Student: The target is a PIN domain protein from bacteria, with this sequence: MILIDSCGWLEFLADGPLAEDFAPYFKKPEEILTPAIVIYEVTKKIWQEQGKEKALLIAAQMQQTKIVPLDINLALGAAEVAIRYGLPMADAIIYATGSAFGCRVVTSDQHFKDLPGVIYFAK
The starting binder is a nanobody, with this sequence: EVQLVESGGGLVQAGGSLRLSCAASGSISDALSMGWYRQAPGKQRVVVASIFEFGTPFYSNSVKGRFTISRDNAKNTVYLQMNSLKPEDTAVYYCWLLNIKGDIYWGQGTQVTVSS

Modelled complex:
């Protein structure tokens, strides 16, 4: 299983400059781990740029992946990684979710660039 | 490279307890996380519990309050204490480790069978 960060979803869905780099990780949706906050971030961005109907359709497609809600245990783990690595709240939740499930994080977000267990693509 | 060896599985009656151990061939001090997945017959592997780099535990909802994960860095070992076992807990339990390079190591698994 692999965790695809919000930026990876957006690059793939928009056929952006990094779409080819992210594409291999989308081959088996059932092997994608998706924190609920990633659905929030992707849905919000698509809603702002392309409207509500498109955003909700994409959110429904993301539910073909393994969705992980934020619970108390993940919140505690996110606090640990935020303090340890100096991460903003959303990034800490995403990284902690990957750690809890033994998943690597695939991203182009510079906050993750030098973190262990990250597959990083530079923009 | 790290090898993981599970032990402590077996047959137990419902309501009973087991303690699983996962011994690593090298230091676990630098592991990003370690934990347990389980696989019931005909099902996919699902997370049971994990422990973060600095000791914060995570539990799936199905085992929360019944199972306790811990790590002993001096012995390079992760433990899963399983209390109040149910027939639904019957599975092969796999230890895993995510290292600082992002590599994932799996043990061979240990069978846990809970009879009613």
């Amino acid at each position: 299983m692999i965790l695809i960060d919000s930026c990876g979803w957006l690059e793939f869905l928009a056929d952006g400059p990094l779409a080819e780099d992210f594409a291999p990780y989308f081959k088996k949706p059932e092997e994608i781990l998706t924190p609920a906050i990633v659905i929030y971030e992707v849905t919000k961005k698509i809603w702002q740029e392309q409207g509500k109907e498109k955003a909700l359709l994409i959110a429904a497609q993301m539910q073909q992946t393994k969705i992980v809600p934020l619970d108390i245990n993940l919140a505690l783990g996110a606090a640990e990684v935020a303090i340890r690595y100096g991460l903003p709240m959303a990034d800490a939740i995403i990284y902690a979710t990957g750690s809890a499930f033994g998943c690597r994080v695939v991203t182009s977000d510079q906050h993750f660039k030098d973190l262990p267990g990250v597959i990083y693509f530079a923009k | 490279e790290v090898q993981l060896v599970e032990s402590g599985g077996g047959l137990v009656q419902a309501g009973g307890s087991l303690r699983l151990s996962c011994a690593a061939s090298g230091s676990i001090s630098d592991a990003l996380s370690m934990g347990w997945y389980r696989q019931a017959p005909g099902k996919q592997r699902v997370v049971v519990a994990s422990i973060f780099e600095f000791g914060t535990p995570f539990y799936s909802n199905s085992v929360k309050g019944r199972f306790t994960i811990s790590r002993d860095n001096a012995k390079n070992t992760v433990y899963l204490q399983m209390n109040s076992l149910k027939p639904e807990d019957t599975a092969v339990y796999y230890c895993w480790l995510l290292n600082i390079k992002g590599d994932i190591y799996w043990g061979q698994g240990t069978q846990v069978t809970v009879s009613s």
Every structure and every change in binding discussed here is computed, by a model that scores predicted interfaces, and none of it is measured.

Student: Trial 1 is the substitution I to N at position 100, in CDR3, counting straight along the chain. What does I100 do, and how does N compare?

Tutor: In the baseline, the binder's I100 only grazes P116 and G117 of the target. The trial ranks about the same, so the baseline stays as it is. N100 still just brushes P116, while the binder's E53 loses its hydrogen bond to the target's Y85. Probably little changes because I100 had little contact to lose.

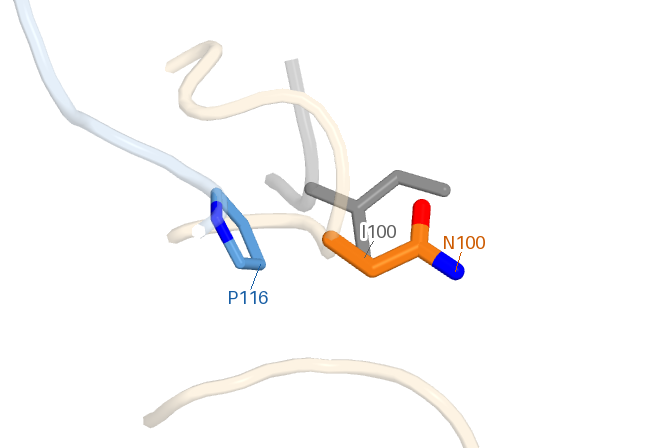
I to N at position 100, with the old side chain in gray, the new one in orange and the target's P116 in blue. Throughout, dashed lines are the polar contacts of just the one model drawn; a bond that most other predictions lack is treated as absent in the text.

Student: Trial 2 puts V in place of F at position 52, in CDR2. What is F52 touching?

Tutor: It lies against the target's G77, A96, S99 and A100. The substitution is predicted to weaken binding, and F52 is kept. The model doesn't settle V52 into a reliable position, so no new contacts can be read. A likely reason is size: valine is smaller than phenylalanine and has no aromatic ring to cover that surface.

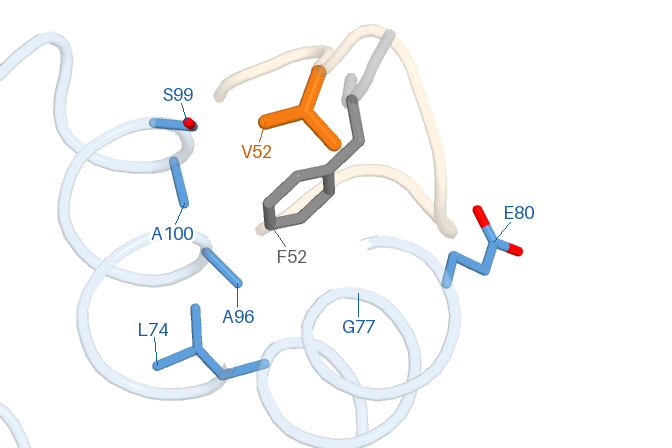
F to V at position 52, shown with the target's L74, G77, E80, A96, S99 and A100.

Student: Trial 3 moves to the end of CDR2, with F to K at position 58. What would K be replacing there?

Tutor: It would replace an aromatic ring that packs against L74, A100 and F101 of the target, a largely greasy patch. K is predicted to destabilize the complex by a large margin, so the baseline is unchanged. K58 has no dependable placement in the model. The probable cause is that a charged, flexible chain is a poor substitute for a ring among hydrophobic neighbors.

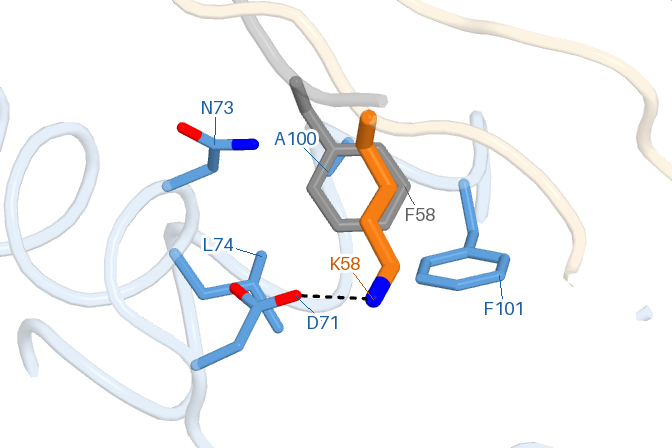
F to K at position 58, shown with the target's D71, N73, L74, A100 and F101.

Student: Trial 4 stays at position 58 but goes from F to S, which is small and uncharged. Does that change the answer?

Tutor: The contacts at stake are the same: L74, A100 and F101. This substitution also ranks far worse, and F58 remains. S58 isn't placed with confidence either. Since serine carries no charge, charge can't be the whole story at this position; the loss of a large hydrophobic ring fits both results.

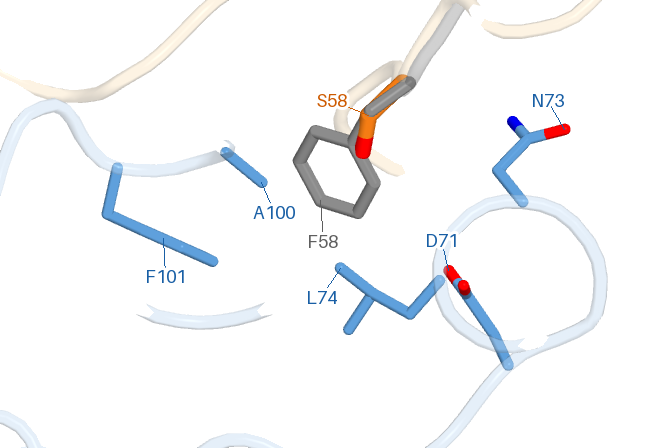
F to S at position 58, shown with the target's D71, N73, L74, A100 and F101.

Student: Trial 5 is I to D at position 104, late in CDR3. What does I104 contribute?

Tutor: It packs against the target's G102. D is computed to be strongly unfavorable, and the baseline keeps I104. The model gives no trustworthy position for D104. One plausible reading is that a negative charge has replaced a greasy side chain where packing was the only contact.

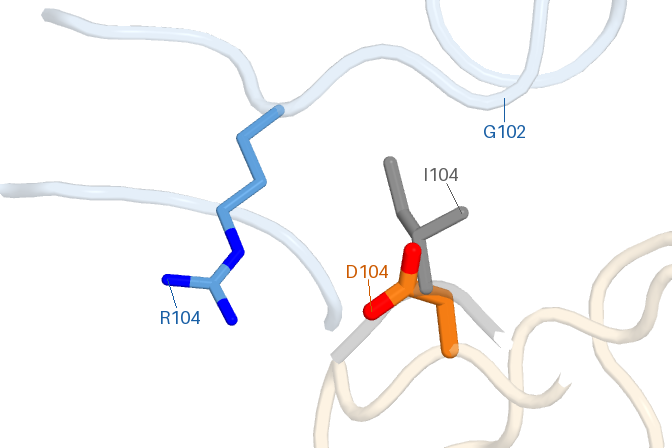
I to D at position 104, shown with the target's G102 and R104.

Student: Trial 6 is P to A at position 57, in CDR2. Is P57 in contact with the target at all?

Tutor: Hardly: it just reaches N73. Even so, the trial ranks worse, and the proline stays. A57 has no reliable placement, and contacts this thin don't explain the result. Proline is unusually rigid, so a looser loop is possible, but that is a guess.

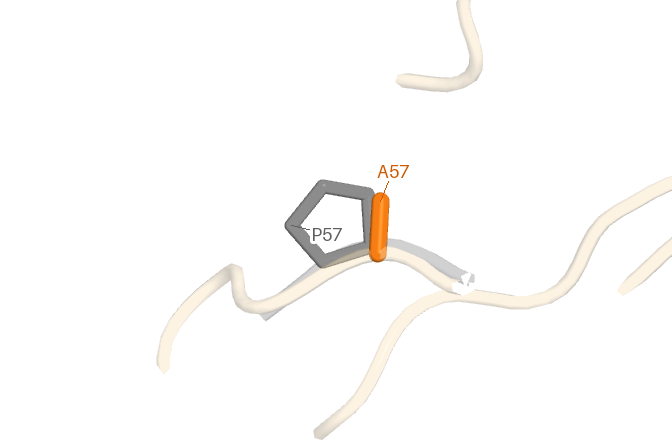
P to A at position 57, where no target residue is close enough to be drawn.

Student: Trial 7 is S to Y at position 33, in CDR1. What would be given up?

Tutor: The side chain of S33 hydrogen-bonds to the backbone of the target's S99 and also packs on that residue. With Y, predicted binding is about level with the baseline, which is therefore kept. Y33 packs on Y95 and S99 but lacks the hydrogen bond. Nearby, E53 gains a backbone hydrogen bond to E80 and loses its bond to Y85. The likeliest account is a trade, with broader aromatic contact making up for lost polar contact.

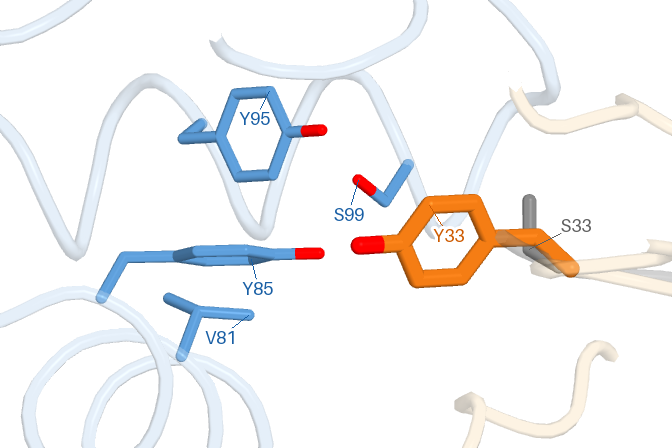
S to Y at position 33, shown with the target's V81, Y85, Y95 and S99.

Student: Trial 8 returns to position 100, this time with I to Y. Can a larger side chain make more of that spot?

Tutor: I100 makes only light contact with P116 and G117, so there seems to be room for improvement. Yet Y is predicted to weaken binding, and the baseline holds. Y100 isn't confidently positioned, and the contacts offer no clear explanation.

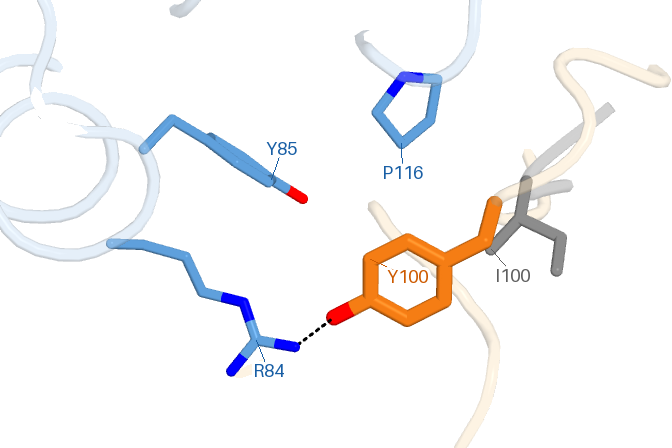
I to Y at position 100, shown with the target's R84, Y85 and P116.

Student: Trial 9 is F to L at position 54, in CDR2. What does F54 hold on to?

Tutor: Its backbone hydrogen-bonds to the target's E80, and its side chain packs on E80 and R84. The substitution is predicted to strengthen binding by a large margin, so L54 enters the baseline. L54 makes the same contacts as F54. Elsewhere in the binder, Y37 now packs on F101, F52 reaches E80, and E53 gains a backbone hydrogen bond to E80. Perhaps the smaller leucine lets its neighbors sit closer, though the contacts only hint at that.

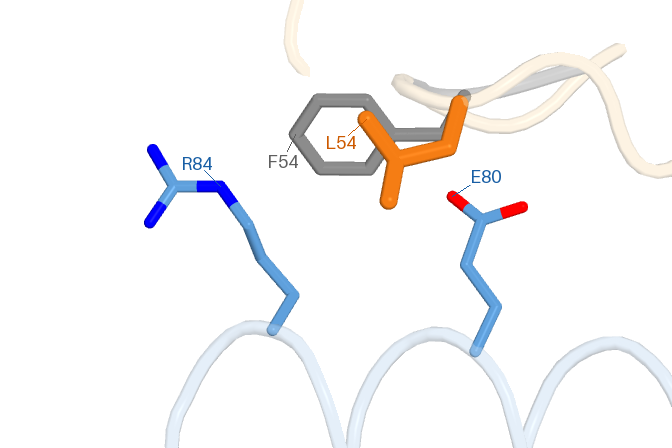
F to L at position 54, shown with the target's E80 and R84.

Student: Trial 10 builds on L54 with L to F at position 98, in CDR3. What is L98 doing in this baseline?

Tutor: It has no steady contact with the target. F ranks better, and F98 joins L54 in the baseline. The new ring packs on S99, G102, C103 and R104, while the binder's L32 loses its contact with Y95. The gain probably comes from a larger aromatic side chain covering surface that leucine left open.

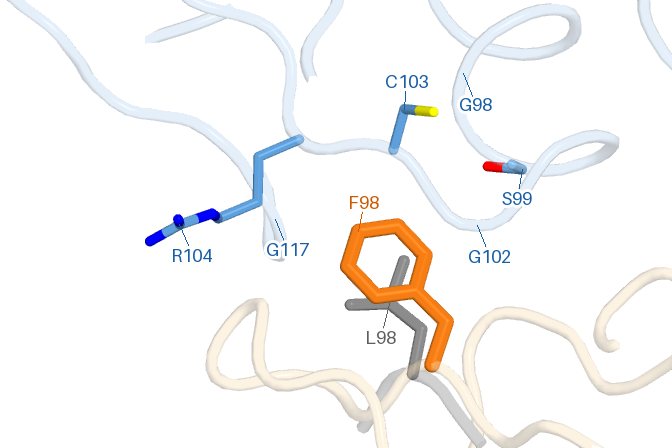
L to F at position 98, shown with the target's G98, S99, G102, C103, R104 and G117.

Student: Trial 11 is E to G at position 53, which removes the whole side chain. What goes with it?

Tutor: At stake are a salt bridge with the target's R84 and a hydrogen bond to Y85; E53 also has a backbone hydrogen bond to E80. The loss is computed to be highly unfavorable, so E53 stays. G53 retains only the backbone bond to E80, and L32 shifts its packing from P116 to Y95. The simplest inference is that a negative side chain is valuable beside the positive R84.

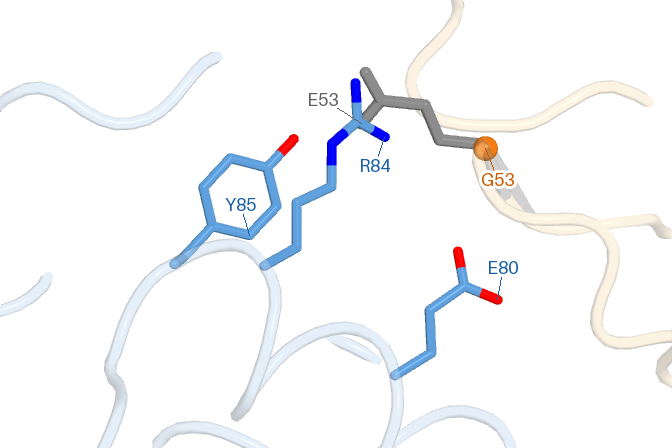
E to G at position 53, shown with the target's E80, R84 and Y85.

Student: Trial 12 is S to T at position 33, a much smaller step than Y. Does the hydrogen bond to S99's backbone survive?

Tutor: That bond and some packing on S99 are what S33 offers. T ranks worse, and the baseline is unchanged. The bond is gone: T33 only skims S99, and the binder's Y59 also loses a backbone hydrogen bond to N73. Threonine seems to give up the polar contact without the broad aromatic surface that tyrosine brought.

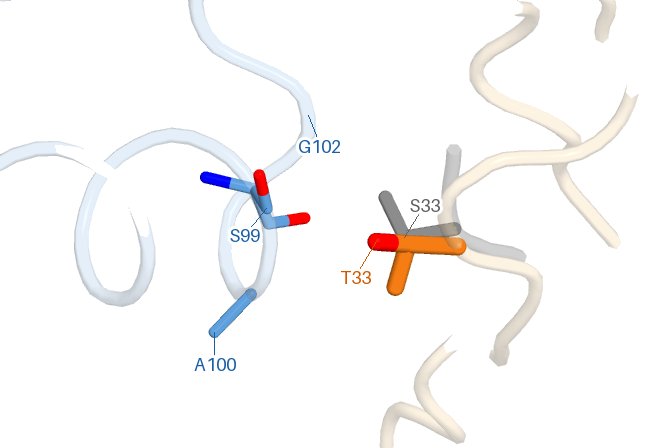
S to T at position 33, shown with the target's S99, A100 and G102.

Student: Trial 13 is L to P at position 32, in CDR1. What is L32's role?

Tutor: It packs on the target's P116. The substitution is predicted to leave binding about where it was, so L32 is retained. P32 packs on P116 too, which suggests that one modest hydrophobic side chain can stand in for another here.

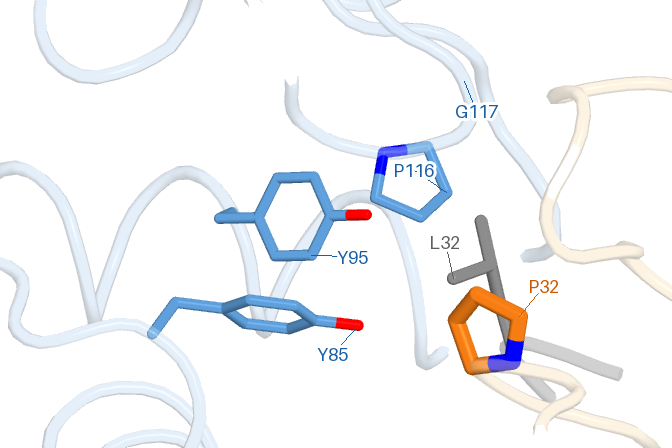
L to P at position 32, shown with the target's Y85, Y95, P116 and G117.

Student: Trial 14 repeats F to S at position 58, now with L54 and F98 in place. Could the new background make S tolerable?

Tutor: F58 now packs on N73 as well as L74, A100 and F101. S is again predicted to destabilize the complex severely, and F58 stays. As before, S58 has no reliable position. The earlier inference still fits: serine is too small and too polar to replace the ring.

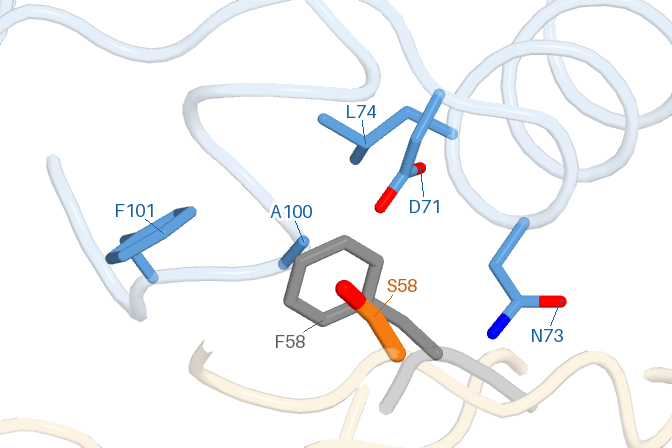
F to S at position 58 in the newer baseline, shown with the target's D71, N73, L74, A100 and F101.

Student: Trial 15 is I to R at position 100. Wouldn't a positive charge be risky near R84?

Tutor: It is a fair concern, and I100 now packs on P116, so there is a contact to lose. Still, R is predicted to strengthen binding, and R100 enters the baseline. It keeps the packing on P116, hydrogen-bonds to Y85 and forms a backbone-to-backbone hydrogen bond with G117. It does sit near the like-charged R84, a probable cost that the added polar contacts seem to outweigh.

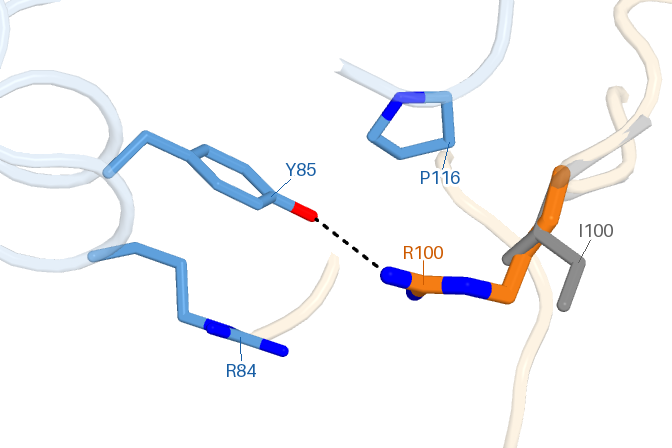
I to R at position 100, shown with the target's R84, Y85 and P116.

Student: Trial 16 is P to I at position 57. Does a bulkier side chain than alanine help?

Tutor: P57 still only grazes N73. The trial ranks worse, so the proline is kept. I57 touches N73 just as lightly, so contacts can't account for the drop. Both replacements lack proline's rigidity, which keeps the loop-stiffness idea open but unproven.

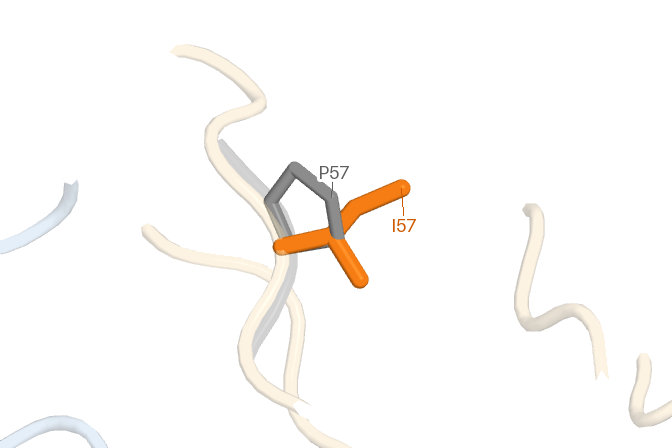
P to I at position 57, where no target residue is close enough to be drawn.

Student: Trial 17 is I to N at position 104, polar like D but without the charge. What happens to the packing on G102?

Tutor: That packing is I104's one contact with the target. N comes out roughly even with the baseline, which stays unchanged. N104 still packs on G102, and its side chain adds a hydrogen bond to that residue's backbone. Meanwhile, the binder's S50 and W96 lose their packing on A100. Gains and losses may cancel, and the contrast with D points to the charge as the likely problem.

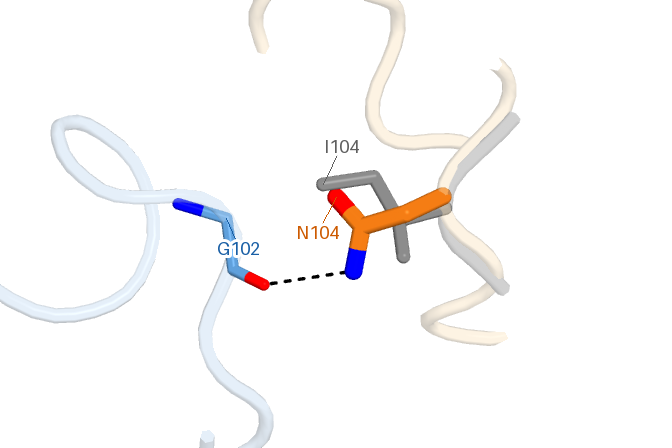
I to N at position 104, shown with the target's G102.

Student: Which design is the overall best?

Tutor: It is the one carrying L54, F98 and R100, predicted to bind far better than the start: EVQLVESGGGLVQAGGSLRLSCAASGSISDALSMGWYRQAPGKQRVVVASIFELGTPFYSNSVKGRFTISRDNAKNTVYLQMNSLKPEDTAVYYCWLFNRKGDIYWGQGTQVTVSS

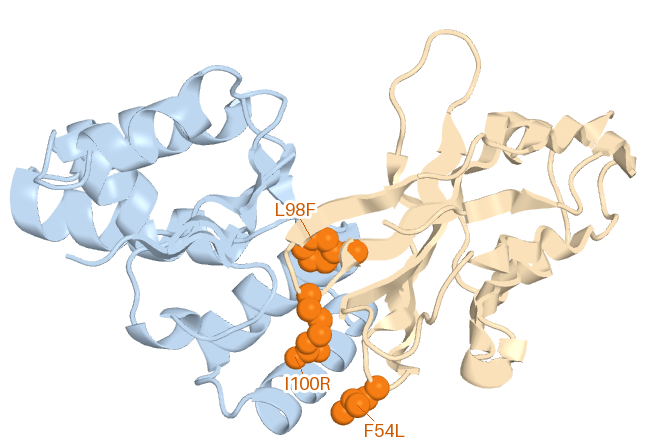
The whole complex, with the target in pale blue, the binder in pale orange and the side chains that differ from the start as orange spheres.

Student: So what does this target want from a binder?

Tutor: The predictions favor large aromatic side chains over its greasy surface. F58 belongs against L74, A100 and F101, where K and S both fare very badly, and F52 is preferred to V beside G77, A96, S99 and A100. In CDR3, F98 covers S99 to R104 better than L does.

Around E80, R84 and Y85, the predictions favor a negative side chain at position 53 and L rather than F at position 54, although the reason for that second preference is unclear. At position 100, R is the best of those tried, N is neutral and Y is worse, but N and Y were tested only in the starting background.

Position 33 does well with a small side chain that hydrogen-bonds to S99's backbone; Y roughly matches S, while T does not. Position 32 accepts L or P against P116. Position 104 accepts I or N beside G102, but D is best avoided. Proline is favored at position 57, for reasons the contacts don't show.